# Substitutions in a nanobody designed against a cyclodeaminase/cyclohydrolase domain

The target was a cyclodeaminase/cyclohydrolase domain-containing protein from unclassified Candidatus Omnitrophota.

Target sequence: MKPFRNYSLSEYTRVLSLKVPAPGGGSAAAVTAALGAALLSMVANYSFGKTGSRVKERKIKDCLRTSEQLRRRFLALVDLDAKAYLNFVKTRGAAPAKRNAARRKAAEVPMEVCKLCYKAVQLSPKLVLYGNKNLICDVRVALELLVAAFNAARVNVEINR

Starting nanobody, numbered sequentially along the chain: EVQLVESGGGLVQTGDSLRLSCAASGSEEEIPIMAWFRQAPGKQRELVARVIFDIVTKYADFAKVRFTISRDTAKQTVYLQMSSLRPEDTAVYYCAVRLFIYDYWGQGTQVTVSS

Here is the predicted structure of the unmutated complex.
């Protein structure tokens, strides 16, 4: 079975809607974050060659590198969330200490989604300041998606604490 | 760690204006999200306005016309300009920030609007 991150949009959303143990809300939060990061990368790509300054070009290039690293990591977290949940399910019937350890381990994935969303939003002032001014609305859309993904992932952090 | 100090509340008459301010300290990095909430007696705390850096703003429906959120990013200070105040705006107004996964709240400033 291929990783969920390699599903088509149609395949992923269908599986997400079904009565199956994975993917779930945490995986969906990671998908949402990946879309936000991708929009930041798109803005950076449309800004390259239009800044009028080598210093500004370097700033945009650094933003692109970071947003692409984040986008790829968010995609990996789509599948890591599913894996962590299935590993937690395997502790059903185990001693409370073992179940609690697995719950804490499973919470590491949504915590990382929150952390990386926080990092991603910090690219936005640079993209607005140095980037293509015609794409400010896409930065705003990215911020809304990243905040939504953060809030969604935070739900799972609070539940598993 | 992060400390929030609100000021600018008080007793005013219907139709008056007030400007609330909230200074955030104790964070070395720029705080992405700052907001104002309010809580009237016997009611749940509700969002008034939120800003992400100076790029995205969101207002509650009651605030869209009469209130303006802004911030001074250099001072990490968020403002709420309130105009055309009404008795139903009487509440404790709280400053809030999100730093990573934690939400921090000020102690609140009382706004009282008399008839």
């Amino acid at each position: 079975m291929k990783p969920f991150r390699n599903y088509s949009l149609s395949e992923y959303t269908r599986v997400l809607s079904l009565k199956v143990p994975a993917p779930g809300g945490g995986s969906a939060a990671a998908v949402t974050a990946a879309l936000g990061a991708a929009l930041l990368s798109m803005v950076a790509n449309y800004s390259f060659g239009k800044t009028g300054s080598r210093v500004k070009e370097r700033k945009i290039k650094d933003c692109l590198r970071t947003s692409e690293q984040l986008r790829r990591r968010f995609l990996a977290l789509v599948d890591l969330d599913a894996k962590a949940y299935l590993n937690f399910v395997k502790t059903r019937g185990a001693a409370p200490a073992k179940r609690n350890a697995a719950r804490r381990k499973a919470a590491e994935v949504p915590m990382e989604v929150c952390k990386l969303c926080y990092k991603a939003v910090q690219l936005s002032p640079k993209l607005v300041l140095y980037g293509n001014k015609n794409l400010i609305c896409d930065v705003r859309v990215a911020l809304e998606l990243l905040v939504a993904a953060f809030n969604a992932a935070r739900v799972n952090v609070e539940i598993n604490r | 760690e992060v400390q929030l100090v609100e000021s600018g509340g008080g007793l005013v008459q219907t139709g008056d204006s007030l400007r609330l301010s909230c200074a955030a300290s104790g964070s070395e990095e720029e705080i992405p999200i700052m907001a104002w909430f309010r809580q009237a007696p016997g009611k749940q705390r509700e969002l008034v306005a939120r800003v992400i850096f100076d790029i995205v703003t969101k207002y509650a429906d009651f605030a869209k016309v009469r209130f303006t959120i802004s911030r001074d990013t250099a001072k990490q200070t968020v403002y709420l300009q309130m105009s055309s105040l009404r008795p139903e705006d009487t509440a404790v107004y709280y400053c809030a920030v999100r730093l990573f996964i934690y939400d921090y709240w000020g102690q609140g400033t009382q706004v009282t609007v008399s008839s």

All structures and binding effects described here, however plausible, were computed and not measured.

## I33F

Variant I33F had a higher predicted affinity for the target than the starting design. In the binder's CDR1, I33 had only grazed target V147, whereas F33 packed against target Y118, V121 and V147. Binder F100 also picked up a contact with target F150. The larger, flat ring probably spanned a hydrophobic stretch of the helical surface that isoleucine could hardly reach. I33F was carried forward, and this variant became the parent sequence.

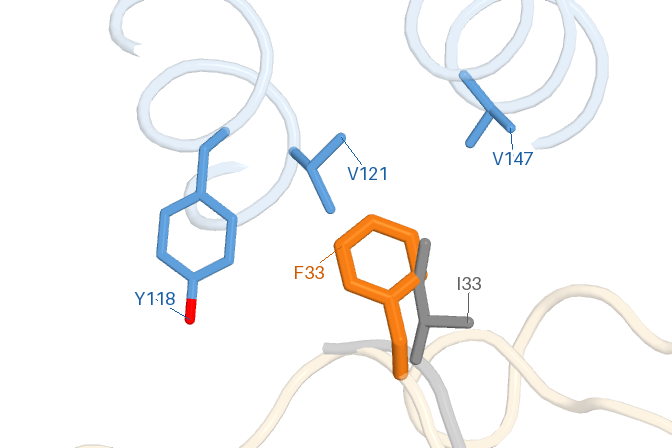
Close-up of I33F, with the old side chain in gray, the new one in orange and target Y118, V121 and V147 in blue. Each close-up shows one of several predicted models, with close polar atoms joined by dashes; the text counts only contacts that most of the models share.

## K58R

K58R was evaluated for its effect on binding, and the prediction came out neutral. K58, in the binder's CDR2, had no persistent target contact, while R58 formed a salt bridge with target E144. That glutamate already had a partner in binder R50, and an exposed ion pair often returns little more than it costs in lost hydration and flexibility, which may be why it added nothing evident. The parent sequence kept K58.

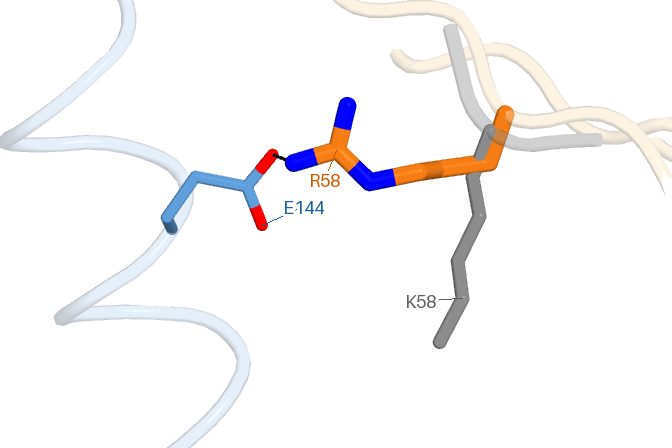
Close-up of K58R with target E144.

## I55T

With I55T in place, the binder was predicted to hold the target far more loosely. I55, in CDR2, had packed against target S124, V128 and L143 and made a backbone hydrogen bond to target R140. The variant could not be placed on the target with confidence, so its contacts could not be read. Threonine keeps the branching of isoleucine but is shorter and carries a hydroxyl, which suggested that this site needed nonpolar bulk. I55 was retained.

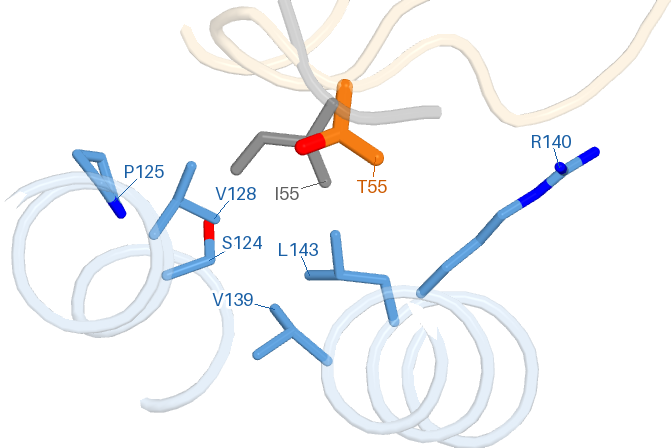
Close-up of I55T with target S124, P125, V128, V139, R140 and L143.

## F100G

Relative to the parent sequence, F100G appeared in the models to strongly disfavor complex formation. The ring of F100, in the binder's CDR3, had lain against target M111, C114, K115, Y118 and F150, and no reliable binding arrangement emerged without it. Glycine removes the side chain entirely and makes the backbone more flexible, so the substitution could have both emptied a hydrophobic site and loosened the loop. It was not kept.

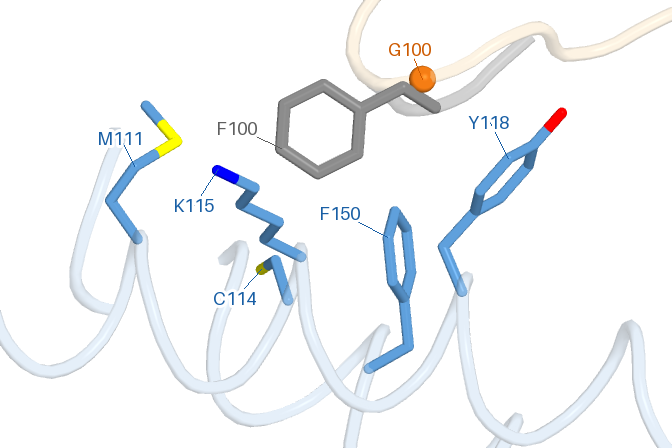
Close-up of F100G, laid onto the parent's pose, with target M111, C114, K115, Y118 and F150.

## I55S

My read of the prediction for I55S was a large loss in affinity. As with threonine, the model found no convincing way to dock the binder. Serine has even less carbon to offer target V128 and L143, against which I55 had packed. Both variants still had the backbone group that bonded to target R140, so the likelier common cause was the replacement of a hydrophobic side chain by a small polar one. The parent sequence was unchanged.

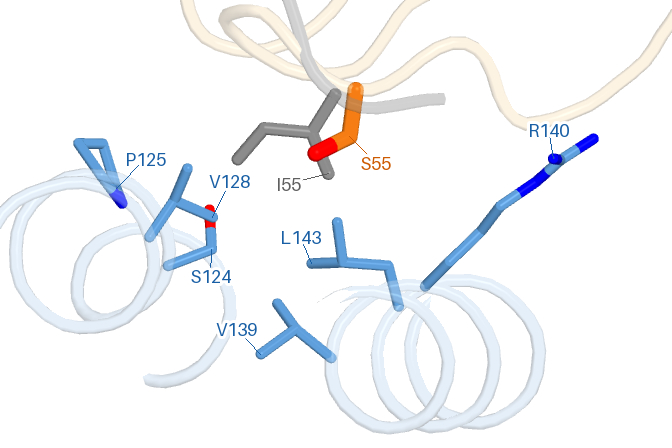
Close-up of I55S with target S124, P125, V128, V139, R140 and L143.

## F100E

Variant F100E had a much lower predicted affinity than the parent sequence. Its placement on the target was too uncertain for contacts to be assigned. Although target K115 offered a nearby positive charge, the rest of the phenylalanine's surroundings, target M111, C114, Y118 and F150, were largely nonpolar and would poorly compensate a carboxylate for leaving water. Taken with glycine, this suggested that the site needed a large, uncharged side chain. F100 stayed.

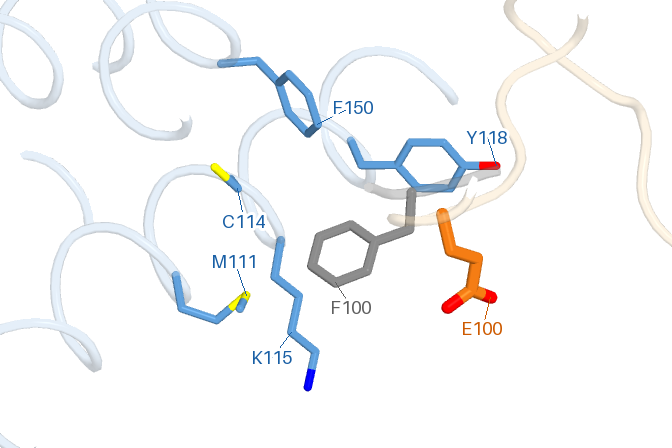
Close-up of F100E, laid onto the parent's pose, with target M111, C114, K115, Y118 and F150.

## E30Y

For E30Y, the computed effect on binding was unfavorable. E30, in the binder's CDR1, had made no lasting contact, and Y30 only brushed target Y118 and Q122. Elsewhere, binder R50 lost its salt bridge to target E144, and binder F100 no longer packed against target Y118. The added ring thus seemed to gain little while unsettling established interactions, though how the effect reached them was unclear. The substitution was dropped.

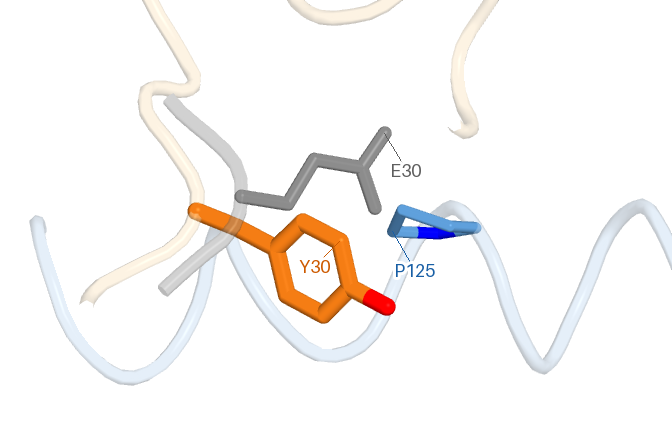
Close-up of E30Y with target P125.

## I101M

Once I101M was introduced, the binder was expected to bind the target more tightly. In the parent sequence, this CDR3 isoleucine had packed against target M111 and F150, with a backbone hydrogen bond to target R154. M101 packed against target C114, F150 and R154. Methionine is similarly hydrophobic but longer and unbranched, so it may have followed this surface more closely and lain along the arginine's aliphatic stem. I101M joined I33F in the parent sequence.

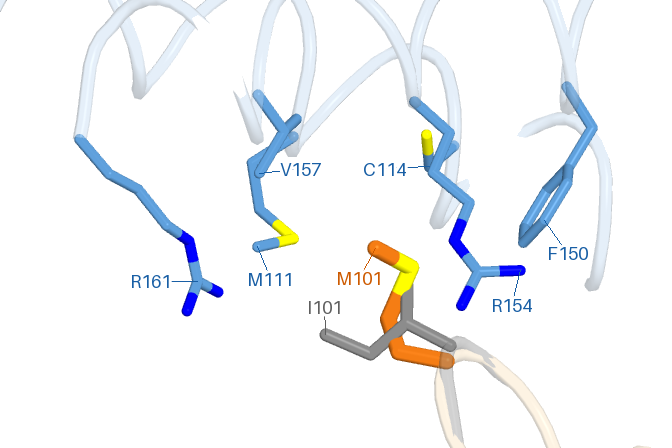
Close-up of I101M with target M111, C114, F150, R154, V157 and R161.

## L99Y

Compared with the parent sequence, L99Y was predicted to disfavor the complex heavily. Leucine and tyrosine at this CDR3 position both made only glancing contact with target Y118. The neighboring binder F100, however, lost its packing against target C114 and F150. Binder P32 gained contact with target V121, and binder R98 with target F150 and N151, but these evidently did not compensate. The bulkier residue probably changed how the loop presented F100. L99 was retained.

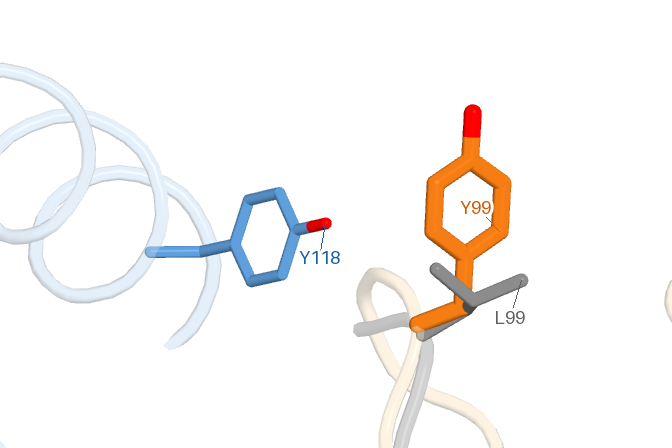
Close-up of L99Y with target Y118.

## F100Y

I read the prediction for F100Y as probably no real difference in affinity. Of the phenylalanine's partners, target M111, C114, K115, Y118 and F150, the tyrosine kept only Y118, and binder M101 stopped packing against target R154. In exchange, binder E29 hydrogen-bonded to target Q122, while binder R98 packed against target F150 and hydrogen-bonded to target N151. These gains may have offset the losses. Unlike glycine or glutamate, another aromatic residue was tolerated here, but the parent sequence kept F100.

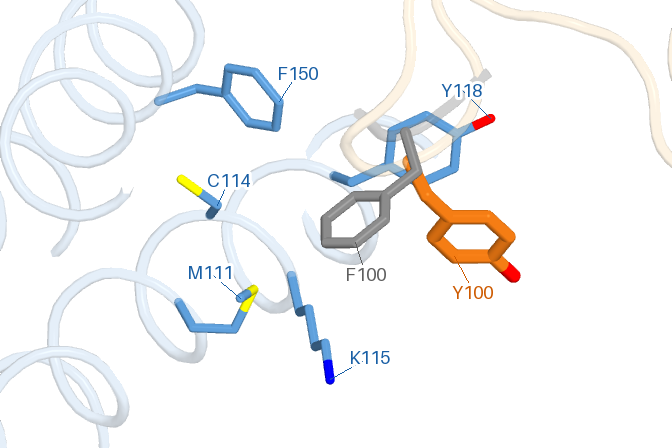
Close-up of F100Y with target M111, C114, K115, Y118 and F150.

## F53I

Variant F53I had a lower computed affinity than the parent sequence. F53, in the binder's CDR2, had covered target V121, Q122 and P125, while I53 reached only V121 and P125. Binder I52 also lost its packing against target L143, and binder I55 its backbone hydrogen bond to target R140. Hydrophobicity alone was apparently insufficient, and the broad ring may have helped seat the whole loop. The substitution was not carried forward.

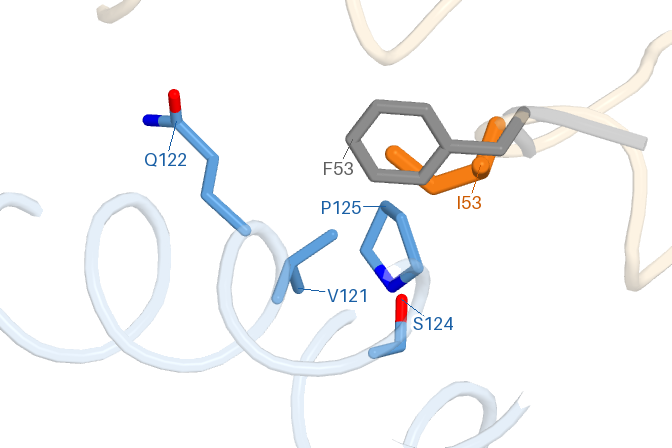
Close-up of F53I with target V121, Q122, S124 and P125.

## F33L

When F33L was assessed for binding, the predicted effect was unfavorable. The CDR1 phenylalanine had packed against target Y118, V121 and V147, but leucine held no steady contact at all. A new contact between binder V56 and target E144 did not make up the difference. With both isoleucine and leucine falling short, the position seemed to need the reach and flat face of a ring. F33 remained in the parent sequence.

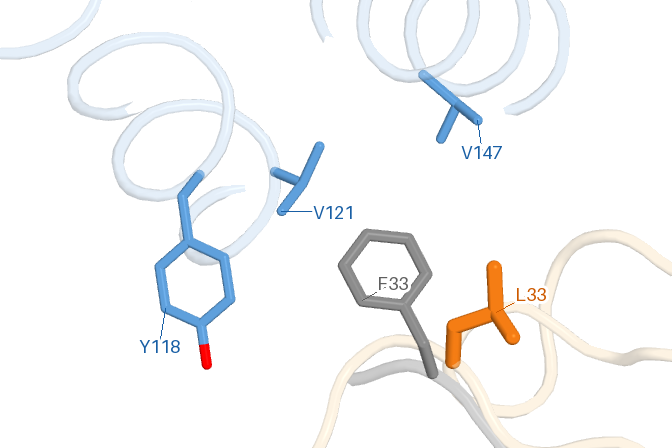
Close-up of F33L with target Y118, V121 and V147.

## V56A

With V56A made, the binder was modelled as binding the target more tightly. V56, in CDR2, had packed against target R140 and L143, and A56 kept only L143. However, the adjacent binder I55 gained packing against target P125, and binder R98 formed a hydrogen bond to target N151. Trimming the branched side chain may have let CDR2 settle more snugly, so that a contact given up here was repaid elsewhere. V56A was added to I33F+I101M to give the new parent sequence.

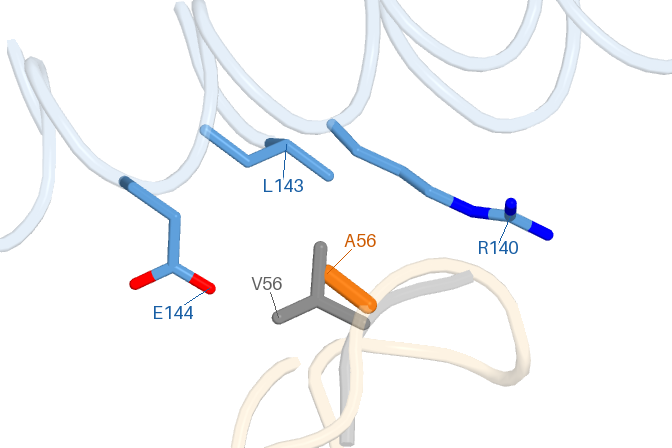
Close-up of V56A with target R140, L143 and E144.

## Y102N

Relative to the parent sequence, Y102N seemed to leave predicted complex formation essentially unaffected. Neither tyrosine nor asparagine at this position in the binder's CDR3 made a sustained contact with the target. The side chain presumably lay outside the interface, where a considerable change in size and polarity mattered little, even though it directly followed the closely packed M101. Y102 was kept.

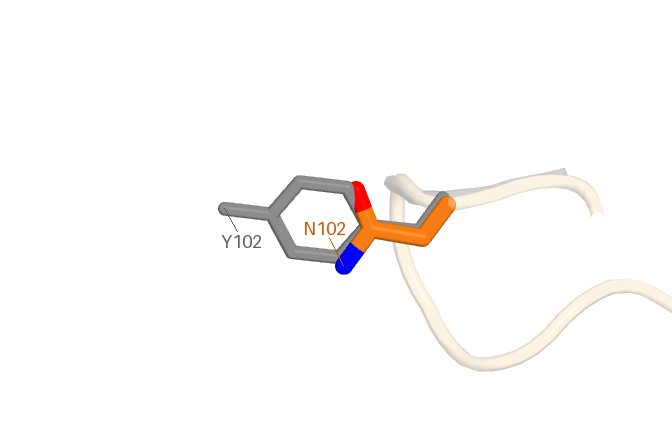
Close-up of Y102N, with no target residue near enough to be drawn.

## L99Y in the V56A background

My read on L99Y in this background was a large predicted loss in affinity. Y99 again did no more than skim target Y118, as leucine had. This time the binder shifted on the target, and its F100 lost contact with target M111, C114 and F150. Seeing F100 disturbed in both backgrounds strengthened the inference that position 99 mattered through the shape of CDR3, despite hardly touching the target itself. The parent sequence kept L99.

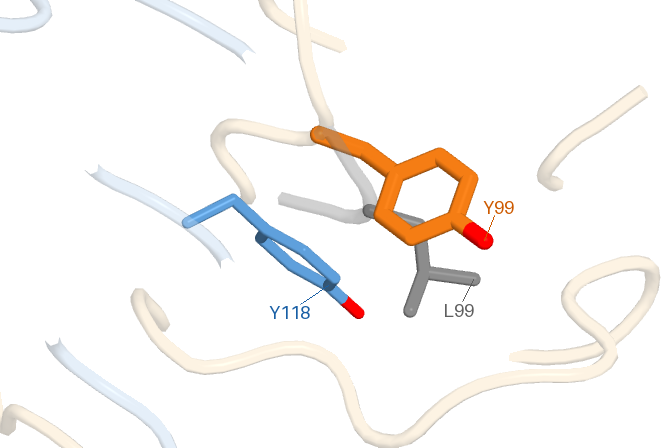
Close-up of L99Y with target Y118.

## D103W

Variant D103W had a predicted affinity similar to that of the parent sequence. D103, in the binder's CDR3, had formed a salt bridge with target R154, whereas W103 found no stable partner. Binder R98 lost its hydrogen bond to target N151, and binder F100 gained a backbone hydrogen bond to target Y118. The salt bridge therefore looked dispensable, either because it contributed little or because the new bond offset its loss. D103 stayed.

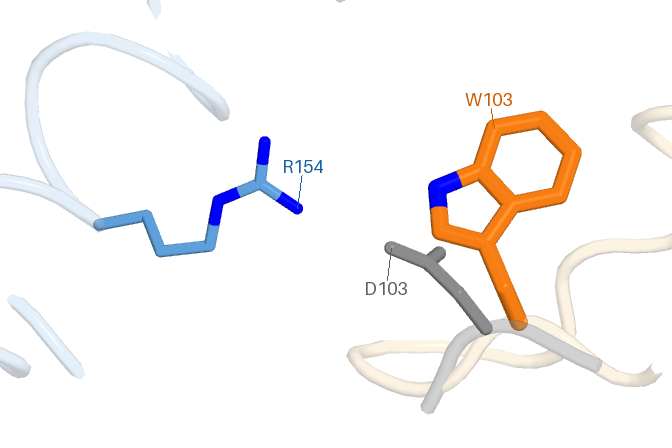
Close-up of D103W with target R154.

## T57R

The computed verdict on T57R was strongly unfavorable for binding. T57, in the binder's CDR2, had lightly touched target E144, but arginine formed no salt bridge there, nor any other steady contact. Binder I52 gained packing against target V147, while binder F100 lost target F150. These modest changes did not explain so large an effect. The substitution was not kept.

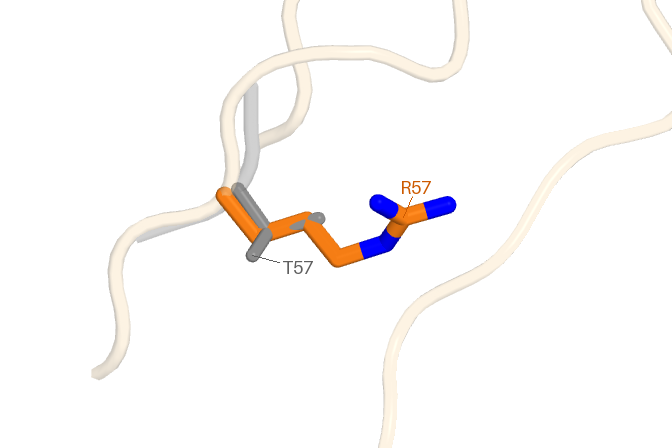
Close-up of T57R, with no target residue near enough to be drawn.

## The final design: I33F+V56A+I101M

The best design overall carried I33F+V56A+I101M. Its predicted binding was far better than that of the starting nanobody, and its interface was modelled with confidence.

Final sequence: EVQLVESGGGLVQTGDSLRLSCAASGSEEEIPFMAWFRQAPGKQRELVARVIFDIATKYADFAKVRFTISRDTAKQTVYLQMSSLRPEDTAVYYCAVRLFMYDYWGQGTQVTVSS

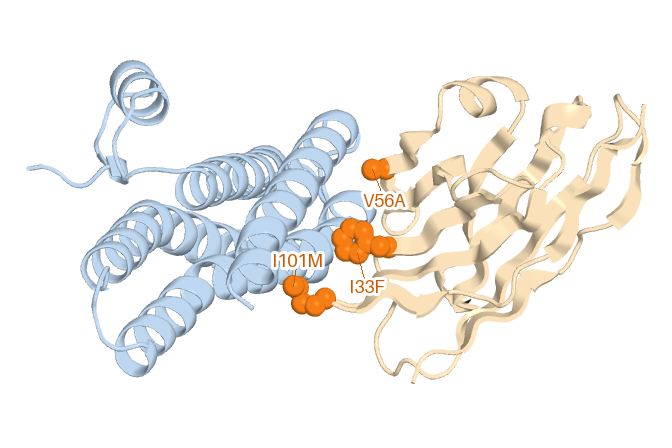
The whole final complex, with the target in pale blue, the binder in pale orange and the side chains at I33F, V56A and I101M as orange spheres.

## What this target wanted from a binder

The predictions favored hydrophobic side chains from all three CDRs, fitted closely to the target's helical surface. Binder position 33 did best with phenylalanine against target Y118, V121 and V147, as did position 53 against target V121, Q122 and P125. Position 55 needed nonpolar bulk, supplied by isoleucine against target S124, P125, V128 and L143, while its neighbor at 56 did better as a small alanine. In CDR3, position 100 called for an aromatic ring, with phenylalanine covering target M111, C114, K115, Y118 and F150, and position 101 preferred methionine to isoleucine beside target F150 and R154.

Charge pairing seemed to offer less. Binder R50 and D103 formed salt bridges with target E144 and R154 in the final model, but adding another bridge to E144 or removing the one to R154 made little predicted difference.

The models argued most strongly against small polar residues at binder position 55, glycine or glutamate at 100, tyrosine at 99 and arginine at 57. They also disfavored aliphatic replacements for the rings at 33 and 53, and tyrosine at 30. Added bulk was favored where it met nonpolar target surface and left the neighboring contacts in place.